Client: The target is sporulation initiation phosphotransferase F from Planctomycetota, with this sequence: MVLEYPCLLITDDDRDLRETLQEVFQPLGFRTILAANGAEAVEIVRREPVHLALLDLHMPKLSGLEAIRRVKELQSRLPCILMSAALDEDIKEEAKRAQVFSVHAKPISFRDITSVVNDAMWQTYQWS

The starting design is a 64-residue minibinder: SFEEWLERFIAEMRRRHPRRLHRKIDEFKAEMKRLHELLRRQGLSDEENIEFAKDLFGMVMRRP

The two are predicted to dock like this:
């Protein structure tokens, strides 16, 4: 069955960025859900089938990596894209162990994040 | 300005595409009016907004 409107979960504590990303991806055929922190992201995945999750690493209380581990316990094959303003080799190794789809340094251009999301959807679901 | 560019861009795209796609092109115009301000608040110049809008249009038109 072909996905018609995949669900993109956008998790970042920056409200303006979340809303901008929502407006970028909706015309591309995504249903978007916004989360302000990792705990909200986990709760959304518990309630709904999510097809791709985009998460900031540095969030209060629950890190993006911890959130990814929990969402993958709920939906084991959920592709997760991690963004970090402070990316180092230790974070890359932890992301690899958590089976993060890809990791990207912030700032990331809107062209680049669109490309990353489209690549993840193609590789995972053959959706374009 | 971005808005002046957008009017000209949409007019050209309507000329280049069949009538059955004109609603989709007009919906894109409306979406870009909303997105322009959000992108500007994220620090994009009008030139950067224009370049991204062109990329986004290409992606949108490839969808059924």
């Amino acid at each position: 069955m072909v996905l018609e409107y995949p669900c993109l979960l956008i998790t970042d504590d920056d409200r303006d960025l979340r809303e901008t990303l929502q407006e970028v991806f909706q015309p591309l055929g995504f249903r978007t859900i916004l989360a302000a922190n990792g705990a909200e992201a986990v709760e959304i995945v518990r309630r709904e089938p999510v097809h791709l999750a985009l998460l900031d690493l540095h969030m209060p209380k629950l890190s993006g990596l911890e959130a990814i581990r929990r969402v993958k316990e709920l939906q084991s094959r959920l592709p997760c894209i991690l963004m970090s303003a402070a990316l180092d080799e230790d974070i890359k190794e932890e992301a690899k162990r958590a089976q993060v789809f890809s990791v990207h340094a912030k700032p990331i251009s809107f062209r680049d994040i669109t490309s990353v999301v489209n690549d993840a959807m193609w590789q995972t679901y053959q959706w374009s | 300005s971005f808005e002046e560019w957008l009017e000209r861009f949409i007019a050209e795209m309507r000329r280049r595409h069949p009538r059955r796609l004109h609603r989709k092109i007009d919906e894109f115009k409306a979406e870009m009016k909303r997105l322009h301000e959000l992108l500007r608040r994220q620090g994009l110049s009008d030139e950067e907004n224009i370049e991204f809008a062109k990329d986004l249009f290409g992606m949108v038109m490839r969808r059924p």

Where does it sit?

Consultant: Its second and third helices cover a mostly helical site, where the target's hydrophobic Val24, Pro27, Leu28 and Phe110 are bordered by charged Glu23 and Arg111. Every structure and outcome here is a prediction, with no measurements behind it.

Client: The first candidate is M59I. In the binder's third helix, Met59 rests against the target's Thr114. What happens?

Consultant: Computed binding goes down. Ile59 meets the target's Leu28 instead, while binder Val60 loses target Pro27 and binder Arg63 gains target Ser128. The branched side chain may shift the local packing unfavorably. The starting design remains the current lead.

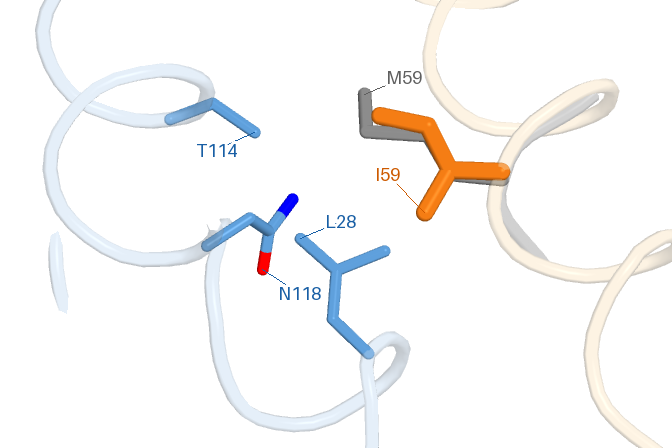
M59I near target Leu28, Thr114 and Asn118, with the old side chain gray, the new one orange and target residues blue. These views use one predicted model apiece and draw its polar contacts as dashes; the text follows the consensus of the predictions, so the two can differ.

Client: What about L39Y? Leu39, in the second helix, touches the target's Phe110.

Consultant: Predicted binding is far weaker, and the binder has no reliable placement. Tyrosine may be too bulky for the space beside that ring.

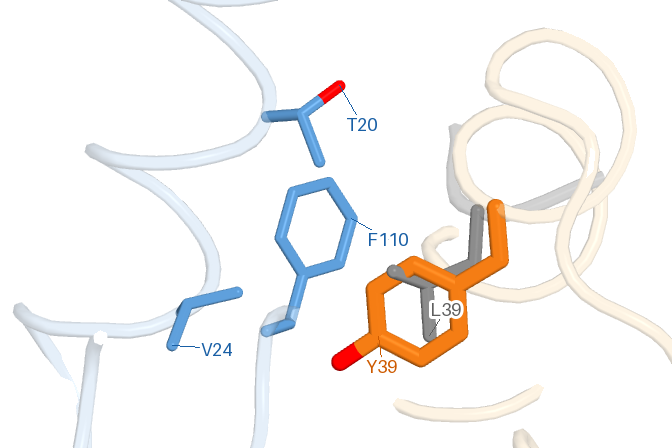
L39Y with target Thr20, Val24 and Phe110.

Client: And L44V+L56G+R63W? Loop residue Leu44 touches target Phe110, and third-helix Leu56 touches target Leu28. Near the binder's end, Arg63 contacts target Leu28 and Trp127, hydrogen-bonding to the former's backbone.

Consultant: This scores far below the current lead, with no trustworthy arrangement to inspect. Glycine could destabilize the helix, and the other replacements could disturb existing contacts, but their effects can't be separated.

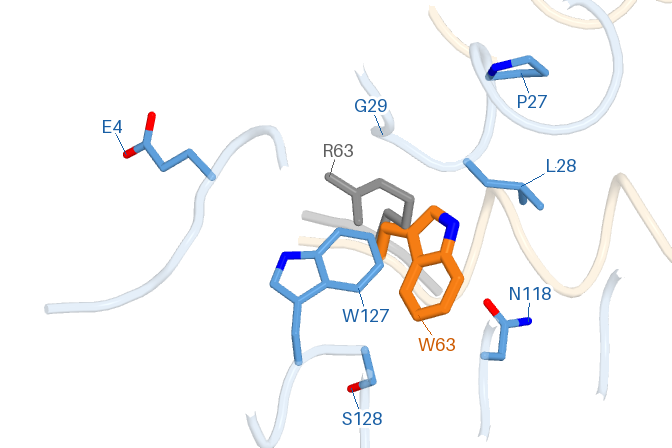
R63W overlaid on the earlier design's pose, with target residues including Leu28, Asn118 and Trp127.

Client: Next is L35E+Q42M+E51Q. In the second helix, Leu35 meets target Glu23 and Val24, and Gln42 meets target Leu17, Thr20 and Phe110. Third-helix Glu51 has no lasting contact.

Consultant: Predicted affinity decreases sharply, and the binder's position becomes uncertain. A carboxylate facing the target's Glu23 is a plausible cause, though it arrives with two other changes.

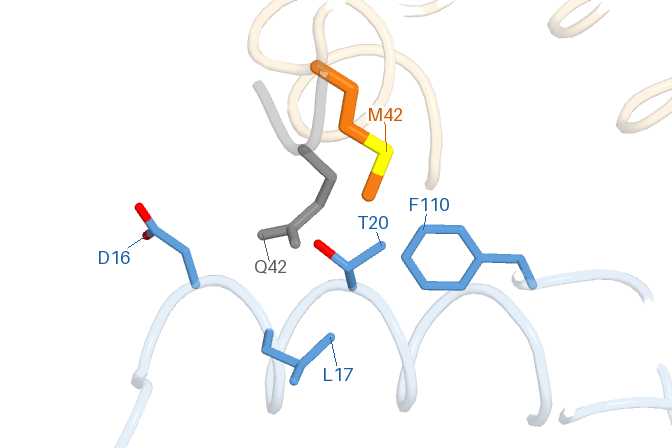
Q42M overlaid on the earlier design's pose, beside target Asp16, Leu17, Thr20 and Phe110.

Client: How does L39Y+D55W+L56F fare? The leucines touch target Phe110 and Leu28 respectively, and third-helix Asp55 forms a salt bridge with target Arg111.

Consultant: Computed binding goes down steeply, leaving no dependable pose. Three aromatic rings may crowd the interface, and tryptophan cannot keep the salt bridge. L39Y alone already causes a large loss, so this says little about the other two.

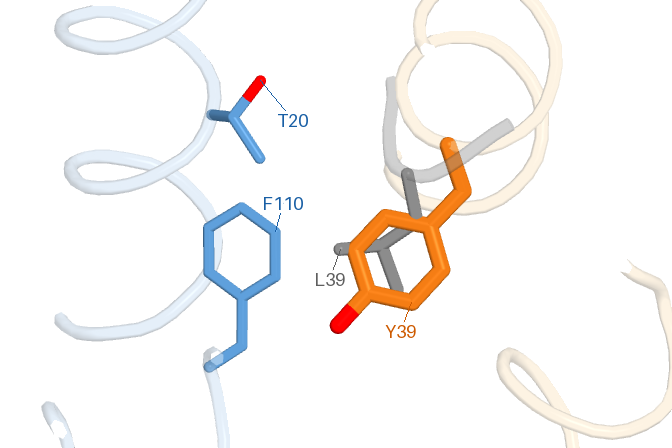
L39Y overlaid on the earlier design's pose, next to target Thr20 and Phe110.

Client: What does S45D do? Ser45 lies in the loop between those binder helices, without a steady target contact.

Consultant: Predicted binding is essentially unchanged. Asp45 also stays clear of the target, which probably explains it. The replacement isn't kept.

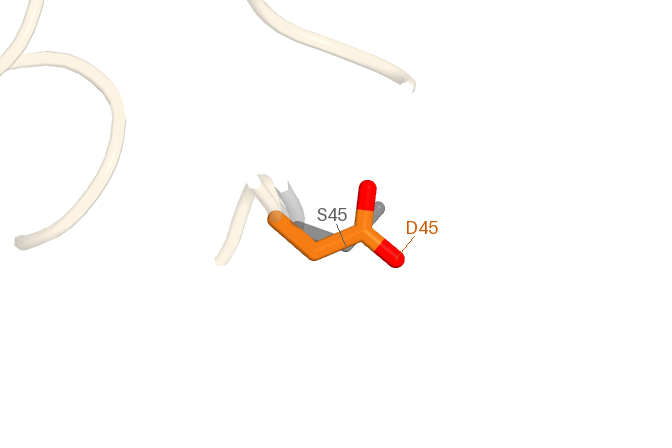
S45D, with no target residue near enough to draw.

Client: And V60Y? Val60, in the third helix, lies against the target's Pro27.

Consultant: It is predicted to strengthen binding, and becomes the current lead. Tyr60 touches the same proline, and aromatic faces often suit proline rings, so broader packing may be the reason. The binder's Glu31 now also lies near the like-charged target Glu23.

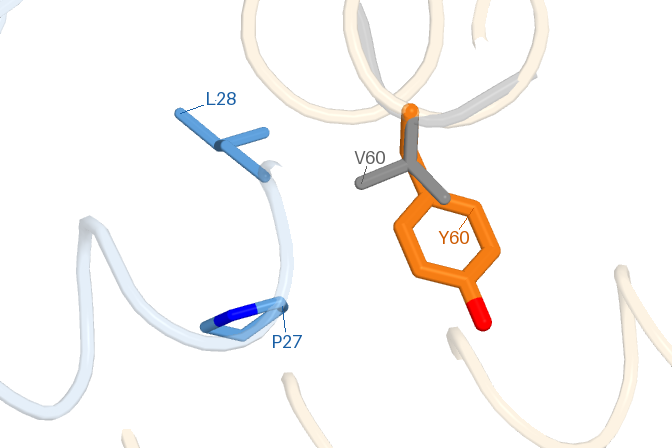
V60Y beside target Pro27 and Leu28.

Client: Then Y60F, which removes the hydroxyl from that ring against target Pro27?

Consultant: It scores about level with the current lead. Phe60 keeps the contact, suggesting that the ring matters more than the hydroxyl. Tyr60 stays.

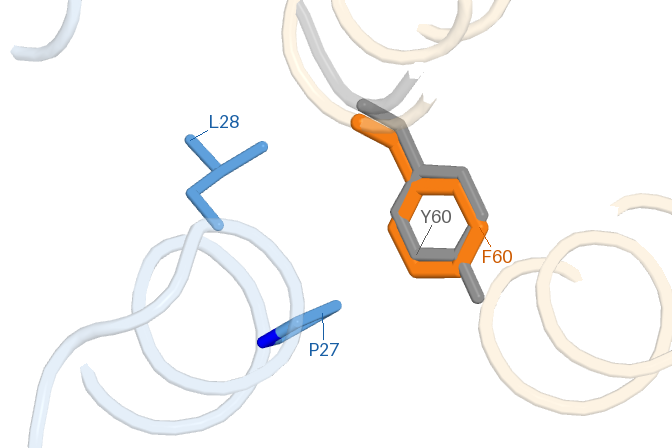
Y60F beside target Pro27 and Leu28.

Client: Consider D26E+D55E+M59A. The binder's Asp26, in the second helix, has no steady contact. Asp55 pairs with target Arg111, and Met59 now touches target Leu28 and Thr114.

Consultant: Predicted binding is much weaker. Glu26 makes no lasting contact, and Glu55 keeps the salt bridge while leaning against the arginine, but Ala59 only grazes target Leu28. Lost hydrophobic packing at 59 is the likeliest reason, though it isn't isolated.

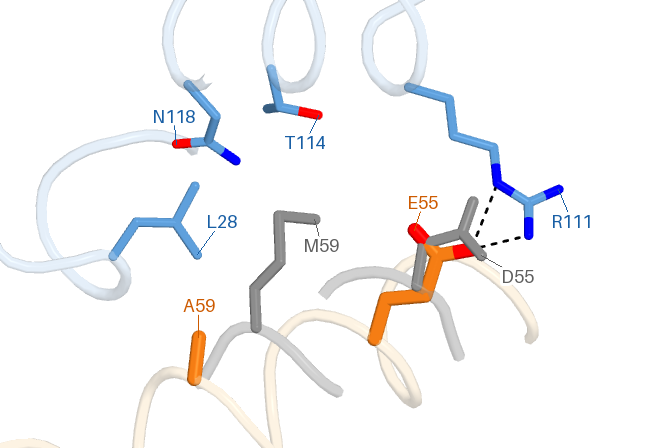
M59A and D55E with target Leu28, Arg111, Thr114 and Asn118.

Client: What about G58E? Gly58 is in the third helix, with no regular partner on the target.

Consultant: Computed binding holds about steady. Glu58 finds no partner either, so it probably faces solvent. The current lead stands.

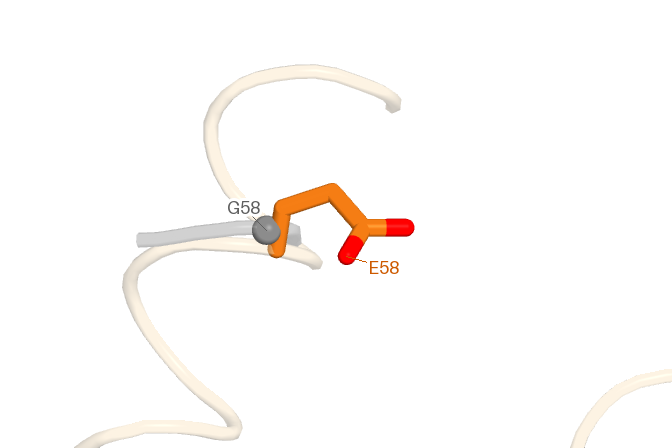
G58E, with no target residue within drawing range.

Client: And L39S, replacing the leucine against target Phe110?

Consultant: Predicted affinity decreases greatly, and the binder can't be placed with confidence. With both small serine and large tyrosine doing poorly, this spot seems to need a nonpolar side chain of about leucine's size.

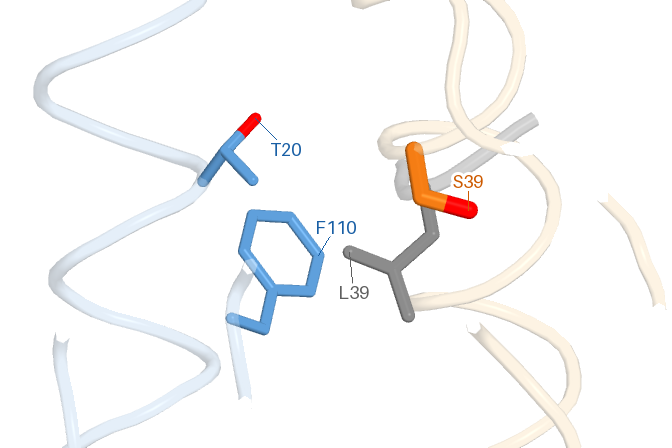
L39S with target Thr20 and Phe110.

Client: Next comes L35H+L38T+R63S. Leu35 touches target Glu23 and Val24, its helix neighbor Leu38 touches target Thr20 and Glu23, and Arg63 now rests on target Leu28.

Consultant: The candidate scores far below the current lead, and its contacts can't be read reliably. Making both leucines more polar probably erodes the second helix's hydrophobic face, though losing the arginine may contribute.

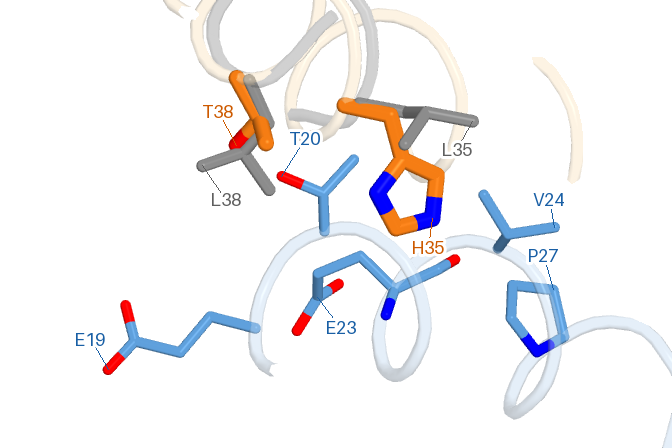
L35H and L38T overlaid on the earlier design's pose, with target Glu19, Thr20, Glu23, Val24 and Pro27.

Client: What does R63Y do, changing only that arginine against target Leu28?

Consultant: It is predicted to weaken binding severely. No clear pose emerges, so contacts can't explain it. Perhaps a rigid ring cannot replace arginine's flexible reach and charged tip.

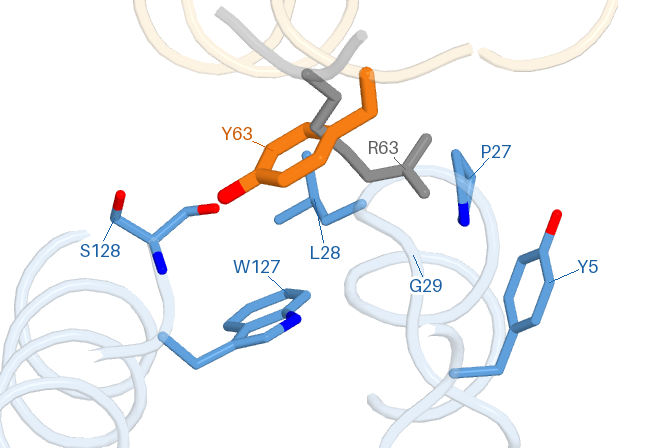
R63Y among target residues including Leu28, Trp127 and Ser128.

Client: How about R19P+M59I+P64R? The binder's Arg19, in the second helix, and its terminal Pro64 have no steady contacts. Met59 touches target Leu28 and Thr114.

Consultant: Computed binding goes up, and all three replacements enter the current lead. Pro19 stays off the target, Ile59 contacts target Leu28, and Arg64 brushes target Gly29. Binder Arg63 trades its packing against target Leu28 for a hydrogen bond to target Asn118, which may help. Since M59I alone scores below the starting design, either its surroundings matter or the other replacements outweigh it.

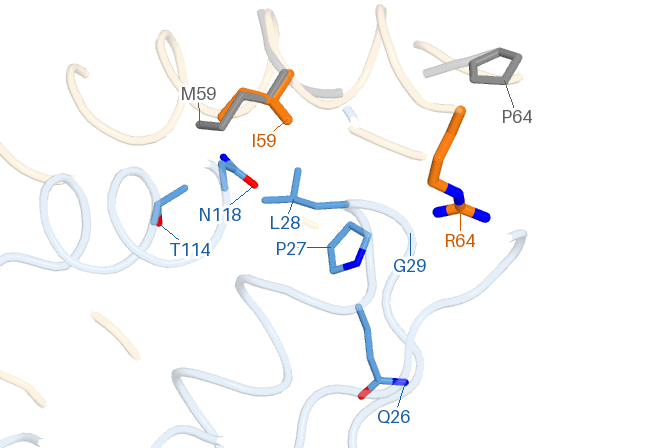
M59I and P64R with target residues including Leu28, Gly29, Thr114 and Asn118.

Client: And R34G? Arg34, in the second helix, makes a salt bridge with target Glu23.

Consultant: Predicted binding is weaker. Gly34 has no steady contact, so the lost charge pair is a likely cause, perhaps along with a floppier helix.

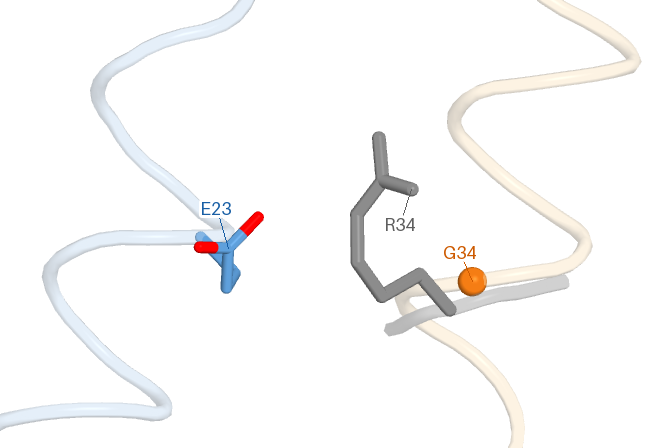
R34G with target Glu23.

Client: What about Y60D, at the tyrosine against target Pro27?

Consultant: Computed binding goes down a long way. Asp60 hardly reaches the proline, and binder Arg63 loses its hydrogen bond to target Asn118. Binder Glu31 is no longer close to target Glu23, but that apparently doesn't compensate. A short, charged side chain seems ill suited to this nonpolar patch.

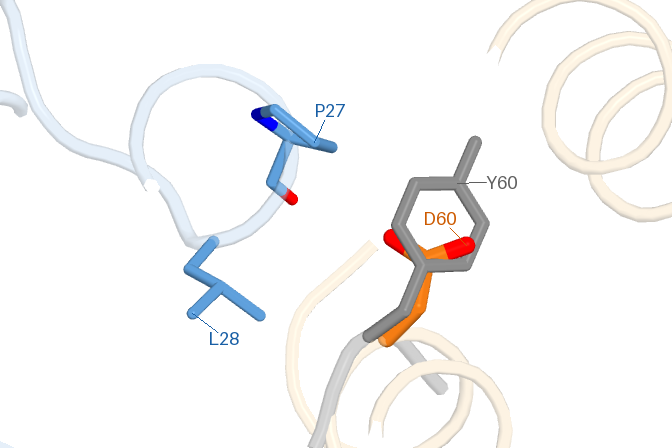
Y60D beside target Pro27 and Leu28.

Client: And E31W? Glu31, in the second helix, touches target Pro27 and sits near the negative charge of target Glu23.

Consultant: Predicted affinity increases, making this the current lead. Trp31 spreads across the target's Glu23, Val24, Pro27 and Leu28 and hydrogen-bonds to that glutamate's backbone, while binder Leu56 loses target Leu28. The gain probably combines relief of charge repulsion with wider coverage of hydrophobic surface.

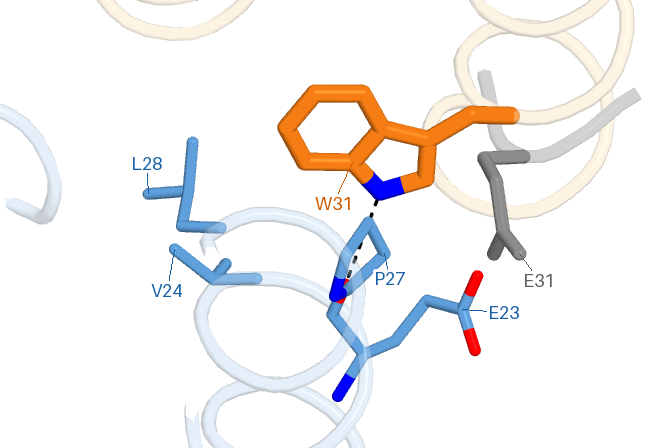
E31W with target Glu23, Val24, Pro27 and Leu28.

Client: Which design comes out best overall?

Consultant: That one, carrying R19P+E31W+M59I+V60Y+P64R. Its predicted binding is far stronger than the starting design's, and its interface is modelled with confidence. Its sequence is: SFEEWLERFIAEMRRRHPPRLHRKIDEFKAWMKRLHELLRRQGLSDEENIEFAKDLFGIYMRRR

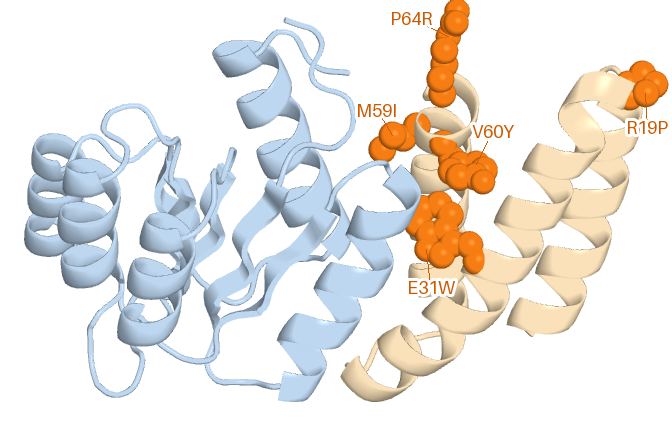
The final complex, with the target pale blue, the binder pale orange and side chains that differ from the start as orange spheres.

Client: So what does this target want from a binder?

Consultant: The predictions favor a hydrophobic center with complementary charges at its edges. The binder's Trp31, Leu35 and Leu38 cover the target helix from Thr20 to Leu28, while binder Leu39, Gln42, Leu44 and Phe52 gather around target Phe110. Binder Arg34 and Asp55 pair with target Glu23 and Arg111. Binder Arg63 hydrogen-bonds to the target's Asn118 and Leu28 backbone, and touches its Trp127 and Ser128.

On the binder, they favor tryptophan at 31, leucine at 39, arginine at 34 and 63, and probably a sizeable hydrophobic side chain at 59. An aromatic ring is favored at 60, although Tyr60 isn't among the final design's contacts, so its role there is uncertain. Acidic replacements at 45 and 58 make little difference.

The predictions argue against acidic residues at 31 or 60, glycine at 34, tyrosine or serine at 39, and tyrosine at 63. Polar replacements at 35 and 38 also look risky, though that evidence comes only from combined changes.